Biochemist: The target is DUF7662 domain-containing protein: MGYSKYFPIEHYLNQITVTLTYAEIEEILGFELPPTAYKREQWWENNTANHPQAKSWLNAGWKVARVELGKSVTFEQNRV

The starting nanobody, numbered sequentially along its chain, is: QVQLVETGGGLVQPGGSLRLSCTASGFTSKYDHSNWVRQAPGKGLEWLSGISSDGSSTSYADSVKGRFTISRDNAKNTLYLQMNSLQPDDTAVYFCARVLFYARTGLLVLLTYWGQGTQVTVSS

This is the structural model for those sequences.
């Protein structure tokens, strides 16, 4: 995104969301998620202090928006 | 180098149709969740539609549901947006935004690539 004289209007930008199943995530990673990822929504928290795995999506500008345990994870990107 | 090229924009009369294409090159990820987004004059970005990597799951914003159809042809690495019943307030620059997923050092990485946009103008 370049500079625009309409910059204040652009700050109302929408988020992109993406939902991946646990199966898709594990296929991408090449290994199974740990049992806590299946048992506790807290494993998916957007906090690197207690959840170092969150670095993977947070460093790319994504955050977990919603989790359906054992089924799917919805990520959102709010970079604008 | 990932490159996204949108085509198919133009001037169309109200009630008309256009088909947008977004062809990607330079990436090898199997996992590519793709989206169409637009920006009307003087407004922010509006998400319109998304499609899963294999095309099995689609979603639409209420403003375009029933009029726009997202699809993909993975053999051609191309994303489509069929736009029907176009009205003047559909006038905007339309962007494809493709989210690639891969593993790096045991971590899931998500990268978004944006095209340059294609102008759609709906006017008498």
């Amino acid at each position: 995104m370049g500079y625009s004289k309409y910059f204040p209007i652009e700050h109302y930008l929408n988020q992109i969301t993406v939902t991946l199943t646990y199966a898709e995530i594990e296929e991408i990673l090449g290994f199974e998620l740990p049992p806590t990822a299946y048992k506790r929504e807290q494993w998916w928290e957007n906090n690197t202090a207690n959840h170092p795995q969150a670095k993977s999506w947070l460093n790319a500008g994504w955050k977990v928006a919603r989790v359906e345990l054992g089924k799917s994870v919805t990520f959102e990107q709010n970079r604008v | 180098q990932v490159q996204l090229v949108e085509t198919g924009g133009g001037l169309v009369q109200p009630g008309g149709s256009l088909r947008l294409s977004c062809t990607a090159s330079g990436f090898t990820s199997k996992y590519d969740h793709s989206n169409w987004v637009r920006q009307a004059p003087g407004k922010g970005l509006e998400w319109l539609s998304g499609i899963s990597s294999d095309g099995s799951s689609t979603s639409y914003a209420d403003s375009v549901k029933g009029r726009f159809t997202i699809s993909r042809d993975n053999a051609k690495n191309t994303l489509y947006l069929q736009m029907n019943s176009l009205q003047p307030d559909d006038t905007a620059v339309y962007f494809c935004a493709r989210v690639l997923f891969y593993a790096r050092t045991g971590l899931l990485v998500l990268l978004t690539y944006w095209g340059q946009g294609t102008q759609v103008t709906v006017s008498s």

All structures and outcomes here are computed predictions, with no binding measured.

How does a candidate with V99->Y, G106->W, L110->V and T112->L in the binder's CDR3 loop fare?

Structural biologist: Predicted affinity falls, so the starting design stays. Neither version is placed reliably on the target, leaving no contacts to explain why.

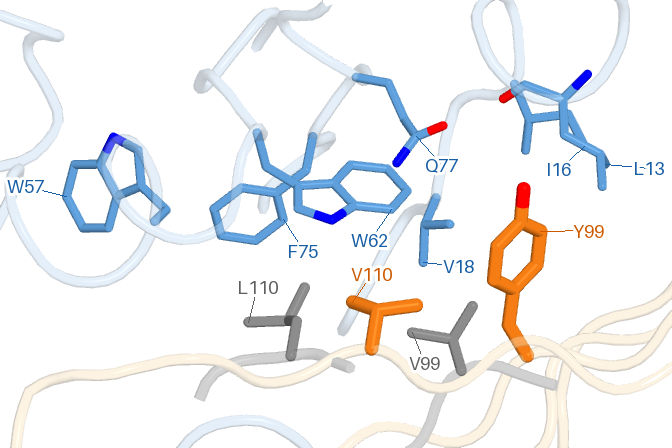
V99->Y and L110->V near target V18, W62 and F75, with old side chains gray, new ones orange and target residues blue. Only one of the repeated predictions is pictured each time, with dashes for its possible hydrogen bonds; a bond that most other predictions lack is treated as absent in the text.

Biochemist: What about N35->Q in CDR1 with L108->I in CDR3?

Structural biologist: The calculation disfavors the pair. The binder's position remains uncertain, so neither the longer amide nor the shifted branch can be blamed.

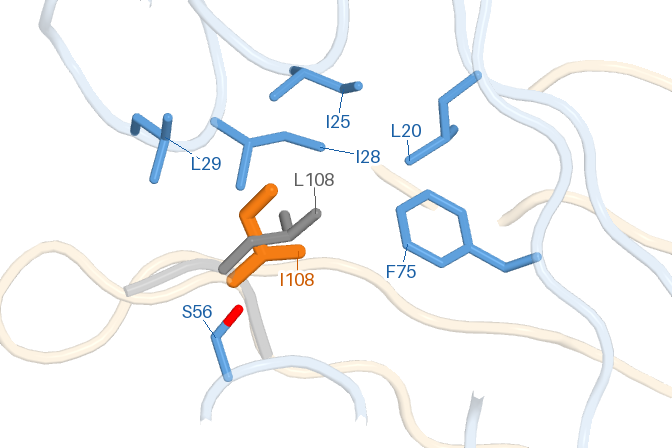
L108->I near target I28, L29 and F75.

Biochemist: And Y31->K in CDR1, with F101->L, Y102->F and L108->D in CDR3?

Structural biologist: This is also disfavored against the start. Charges replace an aromatic ring and a leucine, but there is still no dependable interface to interpret.

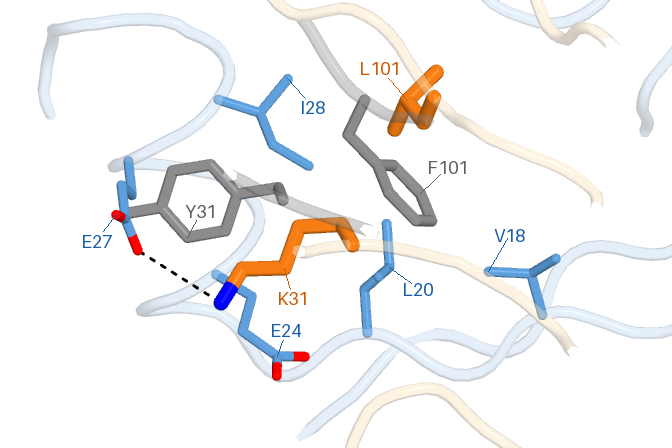
Y31->K and F101->L near target L20, E27 and I28.

Biochemist: What happens with H33->Y in CDR1 and F101->I?

Structural biologist: Predicted affinity rises sharply, making this the best design so far. A defined pose appears, with Y33 against target V18 and L20, and I101 against those same strand residues and helix residue I28. A larger ring and a compact aliphatic side chain plausibly suit this hydrophobic patch, though their contributions cannot be separated.

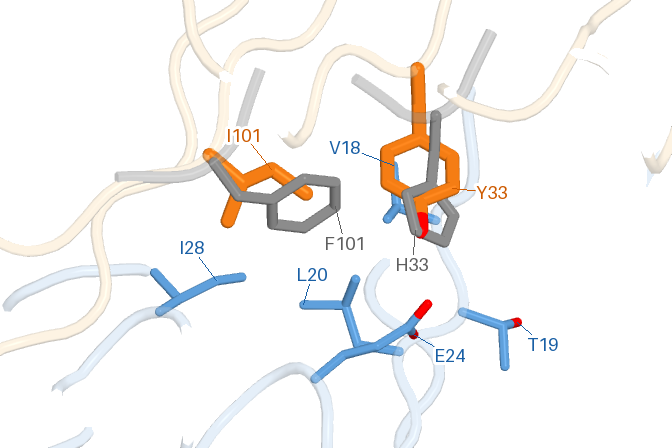
H33->Y and F101->I near target V18, L20 and I28.

Biochemist: Building on that, what do Y31->M and L108->F do?

Structural biologist: They are strongly disfavored by the calculation, and the pose becomes uncertain. Y31 had lain along target E24, E27 and I28, giving E27 a hydrogen bond that methionine's side chain cannot supply. L108 had nestled among target I28, L29 and F75, where phenylalanine may fit poorly.

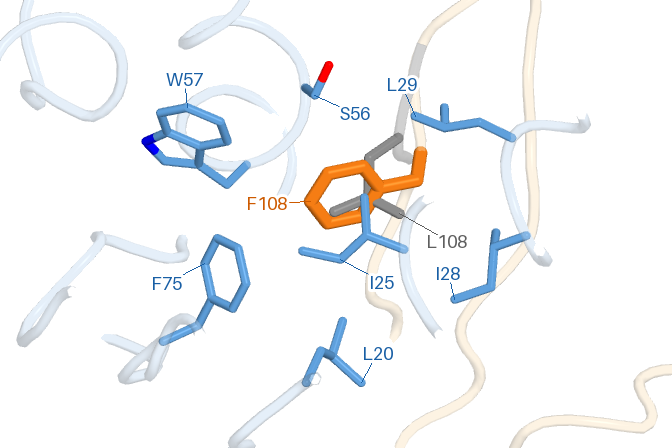
L108->F near target I28, L29 and F75.

Biochemist: How about Y31->R, L107->T and L110->N, plus S59->I in CDR2?

Structural biologist: Predicted affinity falls steeply, with no reliable placement. S59 had no lasting contact, but L107 rested on target S56, and L110 on target W62 and F75. Polar asparagine probably suits those aromatics poorly, and losing the Y31 ring may add to the cost.

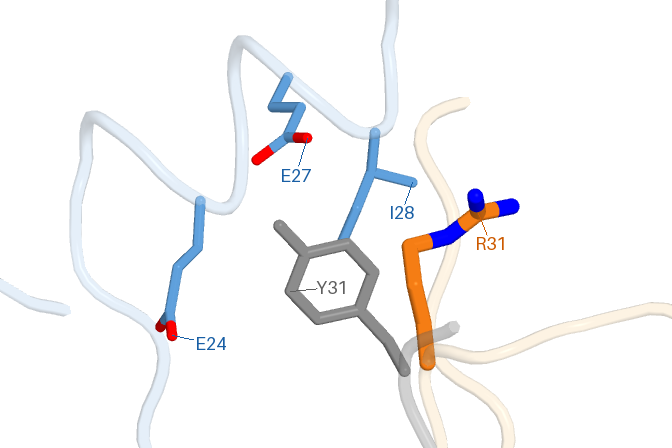
Y31->R overlaid on the earlier pose, near target E24, E27 and I28.

Biochemist: Suppose the replacements are Y33->V, V99->W, A103->L and L107->F?

Structural biologist: The calculation disfavors them heavily and finds no clear pose. V99 had fitted against target V18 and W62, and A103 against target I28 and L29. Enlarging them may crowd the interface, while valine at 33 may fall short of the patch tyrosine reached.

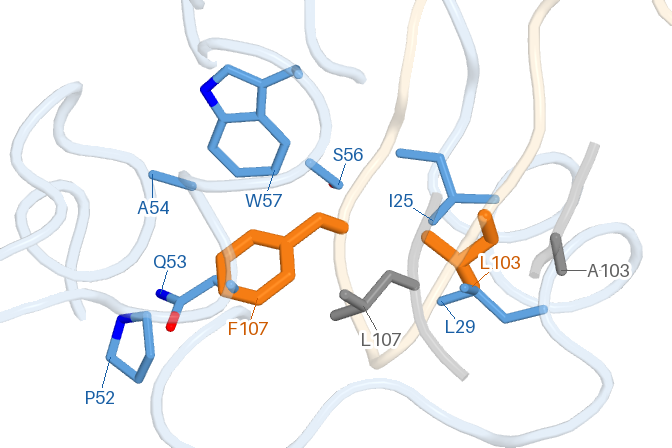
A103->L and L107->F overlaid on the earlier pose, near target L29 and S56.

Biochemist: What of V99->I, L100->E, I101->L and L107->F?

Structural biologist: Predicted affinity falls. F107 still meets target S56 and E100 has no stable partner, but positions 99 and 101 both lose target V18, suggesting that side-chain shape matters there. The salt bridge from binder K30 to target E27 also goes, and binder D54 approaches the like-charged target E24.

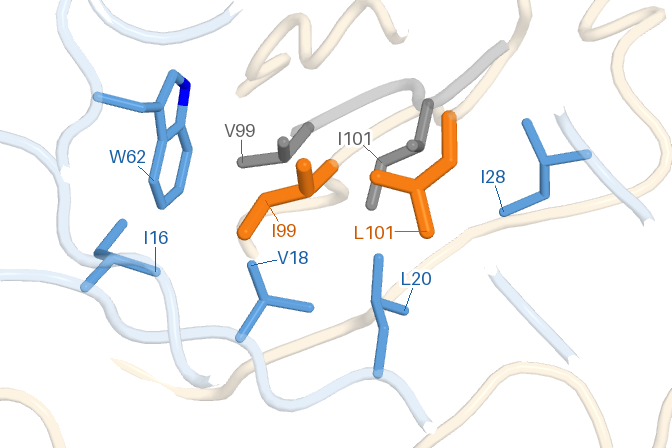
V99->I and I101->L near target V18, L20 and W62.

Biochemist: And V99->W paired with T112->F?

Structural biologist: There is a large fall in predicted affinity, and the placement becomes unreliable. Phenylalanine lacks the hydroxyl of T112, which had hydrogen-bonded to target Q77. Tryptophan may again be too bulky beside target V18 and W62.

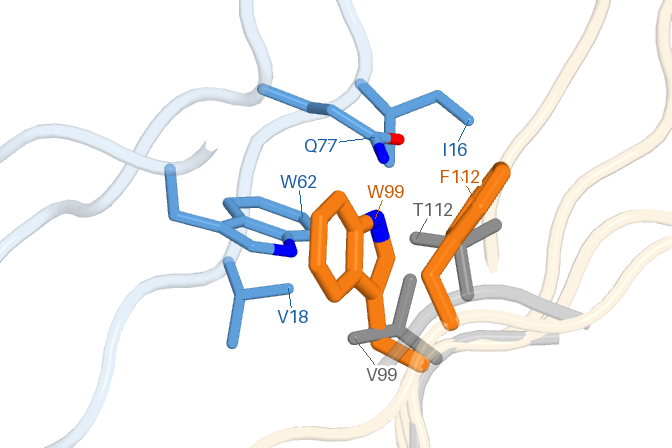
V99->W and T112->F overlaid on the earlier pose, near target W62 and Q77.

Biochemist: How do V99->I, L100->E, I101->F and L110->M compare?

Structural biologist: They are disfavored by the calculation. F101 keeps isoleucine's partners, but I99 loses target V18, and M110 stays against target W62 and F75 without the backbone hydrogen bond to W62. Binder T112 also loses its bond to target Q77, so the loop may sit less snugly.

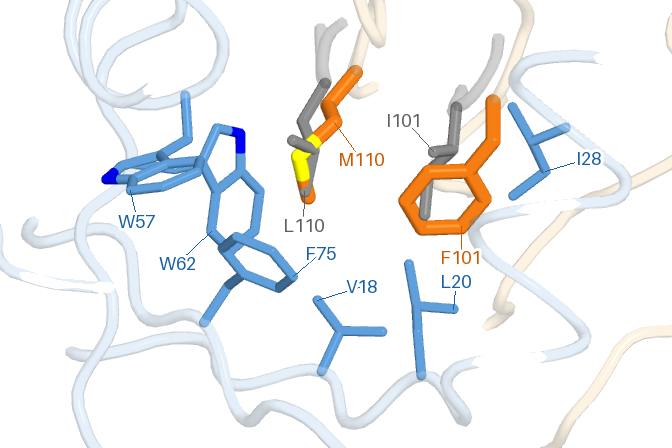
L110->M and I101->F near target I28, W62 and F75.

Biochemist: What comes of N35->D with Y102->F?

Structural biologist: Predicted affinity goes down. N35 had leaned on target I16, whereas D35 only grazes I16 and T17. Either ring at 102 just brushes target I28, so a charge beside hydrophobic I16 seems the likelier cause.

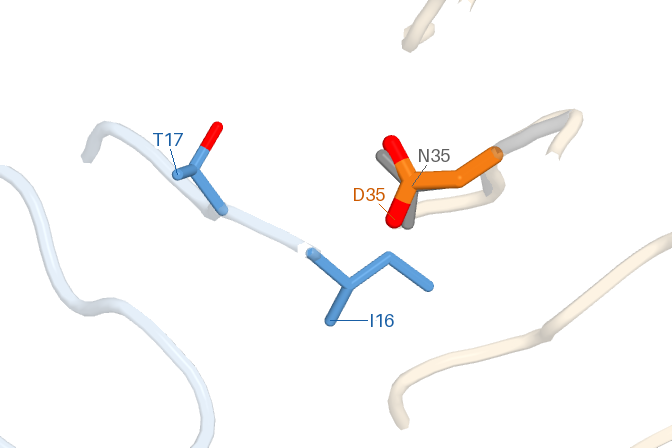
N35->D near target I16 and T17, with the old binder overlaid on the new pose.

Biochemist: And Y31->K with S59->T?

Structural biologist: The calculation disfavors this candidate. K31 forms a salt bridge with target E27 and keeps I28, but loses E24, while binder K30 gives up its own bridge to E27. Position 59 stays uninvolved. The lysine may simply take over its neighbor's role at the cost of aromatic packing.

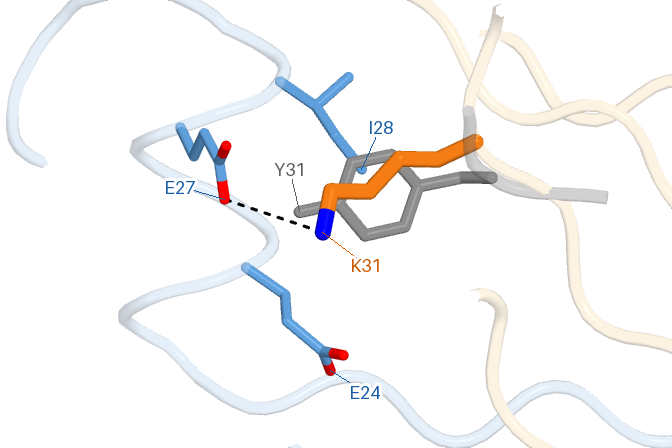
Y31->K near target E24, E27 and I28.

Biochemist: What do Y33->T and L108->N give?

Structural biologist: A steep fall in predicted affinity, with no trustworthy pose. Y33 had covered target V18 and L20, and L108 target I28, L29 and F75. Smaller, more polar side chains probably cover these greasy surfaces badly.

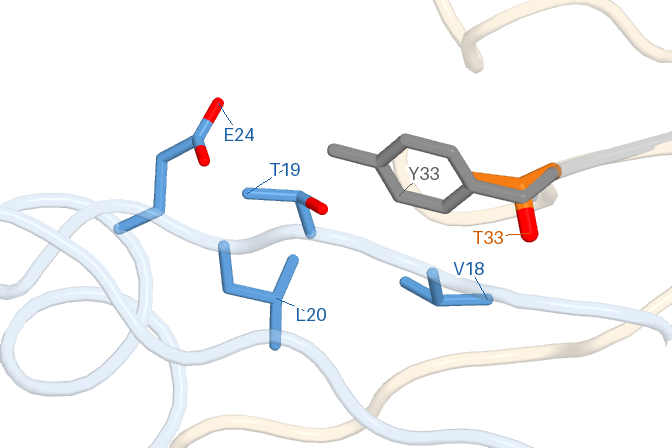
Y33->T overlaid on the earlier pose, near target V18 and L20.

Biochemist: How about Y31->M with T112->H?

Structural biologist: That pair is strongly disfavored, and the calculation no longer settles on a pose. The original residues hydrogen-bonded to target E27 and Q77 respectively, so disturbing these polar anchors may be responsible.

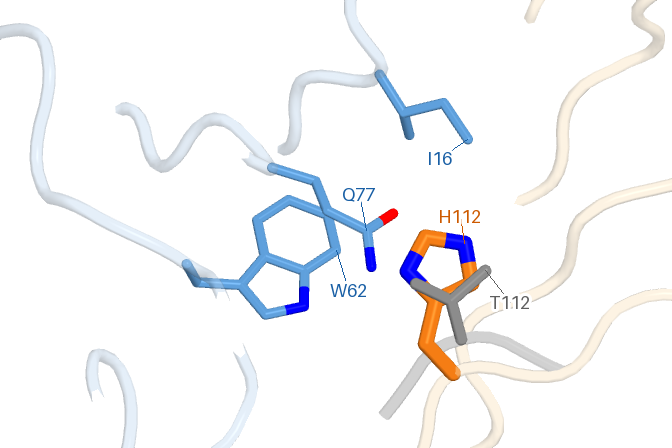
T112->H overlaid on the earlier pose, near target W62 and Q77.

Biochemist: What about L107->G and L111->E in CDR3?

Structural biologist: Predicted affinity rises, and both join the best design so far. Leucine at 107 had pressed on target S56; glycine only skims S56 and L29, but neighboring binder L108 gains a backbone-to-backbone hydrogen bond with target W57. Glycine's flexibility may let the loop settle. Position 111 hardly meets the target either way, so glutamate may suit an exposed site.

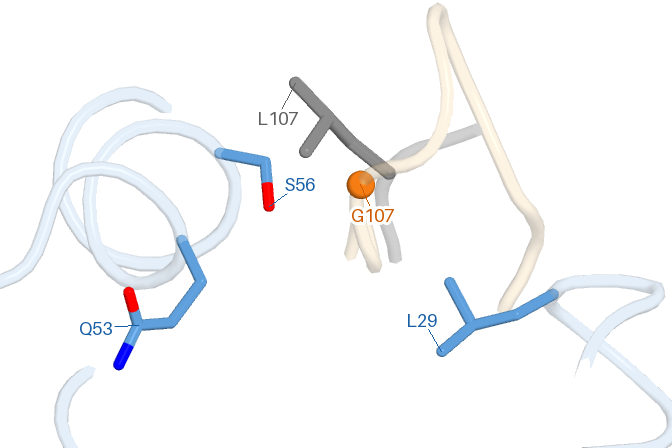
L107->G near target L29, Q53 and S56.

Biochemist: From there, what do Y33->F, V99->I, G106->R and G107->P do?

Structural biologist: Predicted affinity falls sharply, and the pose is no longer dependable. The glycines had lightly touched the target around L29, and arginine and rigid proline may prevent that turn. Removing the Y33 hydroxyl or enlarging V99, both beside target V18, could also contribute.

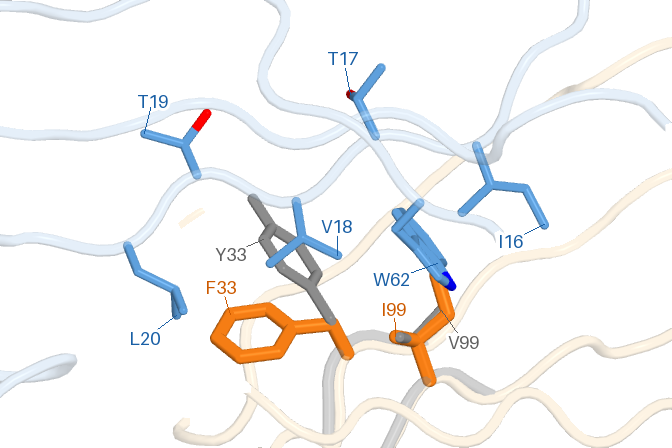
Y33->F and V99->I overlaid on the earlier pose, near target V18 and W62.

Biochemist: And S57->D in CDR2 with V99->I?

Structural biologist: This is disfavored by the calculation. Position 57 has no persistent contact, and I99 keeps valine's partners, target V18 and W62. Binder W114 loses target I16, but the contacts at the replaced positions explain little.

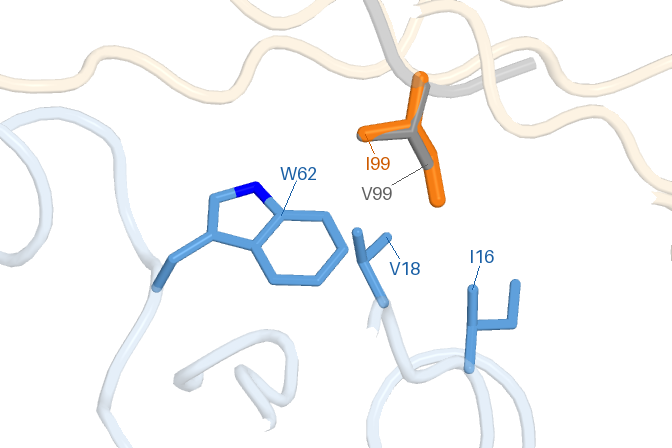
V99->I near target I16, V18 and W62.

Biochemist: What happens with Y31->T, Y33->D, A103->S and L110->N?

Structural biologist: The calculation heavily disfavors them, giving no convincing placement. Together, the old residues had covered target V18, I28, L29, W62 and F75. Small polar or charged replacements probably strip away too much hydrophobic packing.

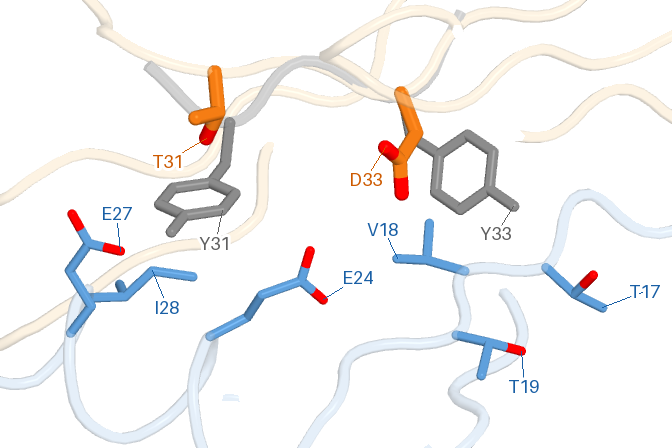
Y33->D and Y31->T overlaid on the earlier pose, near target V18, E27 and I28.

Biochemist: How do D32->Y in CDR1 and V99->I, L100->E and T105->D in CDR3 fare?

Structural biologist: They are favored by the calculation and carried forward. Positions 32, 100 and 105 make no sustained contact before or after, and I99 retains target V18 and W62. The pose shifts, however: binder framework residue L45 gains backbone hydrogen bonds with target H11 and L13, and binder W47 replaces W114 against target I16. That may outweigh the hydrogen bonds lost from L108 to target S56 and from T112 to target Q77. No single replacement can be credited.

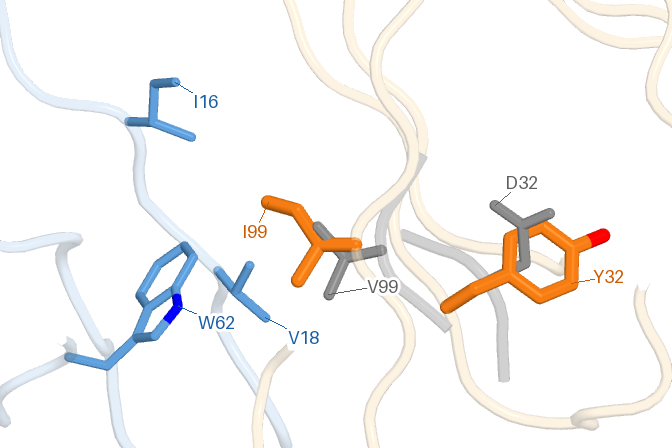
V99->I and D32->Y with target I16, V18 and W62, the old binder overlaid on the new pose.

Biochemist: Which design is best overall?

Structural biologist: That one, carrying D32->Y, H33->Y, V99->I, L100->E, F101->I, T105->D, L107->G and L111->E. Its predicted affinity is far above the start's, with moderate confidence in the interface. Its sequence is: QVQLVETGGGLVQPGGSLRLSCTASGFTSKYYYSNWVRQAPGKGLEWLSGISSDGSSTSYADSVKGRFTISRDNAKNTLYLQMNSLQPDDTAVYFCARIEIYARDGGLVLETYWGQGTQVTVSS

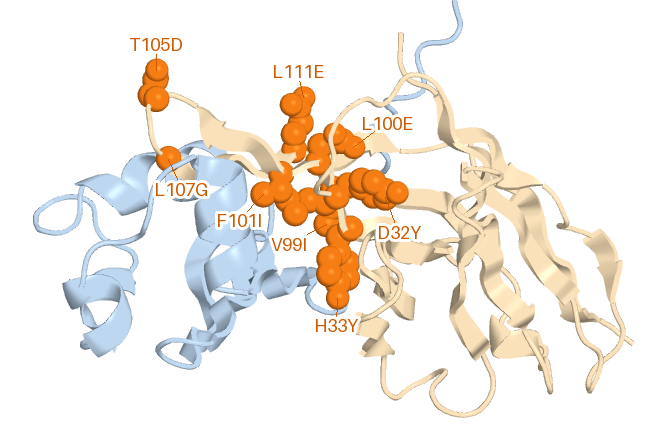
The final complex, with the target pale blue, the binder pale orange and side chains that differ from the start as orange spheres.

Biochemist: So what does this target want from a binder?

Structural biologist: The predictions favor closely fitted hydrophobic side chains in CDR3: valine or isoleucine at 99 against target V18 and W62, isoleucine at 101 against L20 and I28, and alanine at 103 against I28 and L29. Leucines at 108 and 110 cover target F75 and its surroundings, while their backbones bond to target W57 and W62.

In CDR1 they favor tyrosines, Y31 hydrogen-bonding to target E27 and Y33 covering target V18. Binder framework residues L45, W47 and W114 extend the interface, glycine appears to suit 107, and acidic residues are accommodated at 100, 105 and 111, which have little or no contact.

Because replacements came in groups, these preferences are inferences. The predictions argue against tryptophan at 99, polar side chains at 108 or 110, stiffening the turn at 106 and 107, and giving up Y31 or Y33.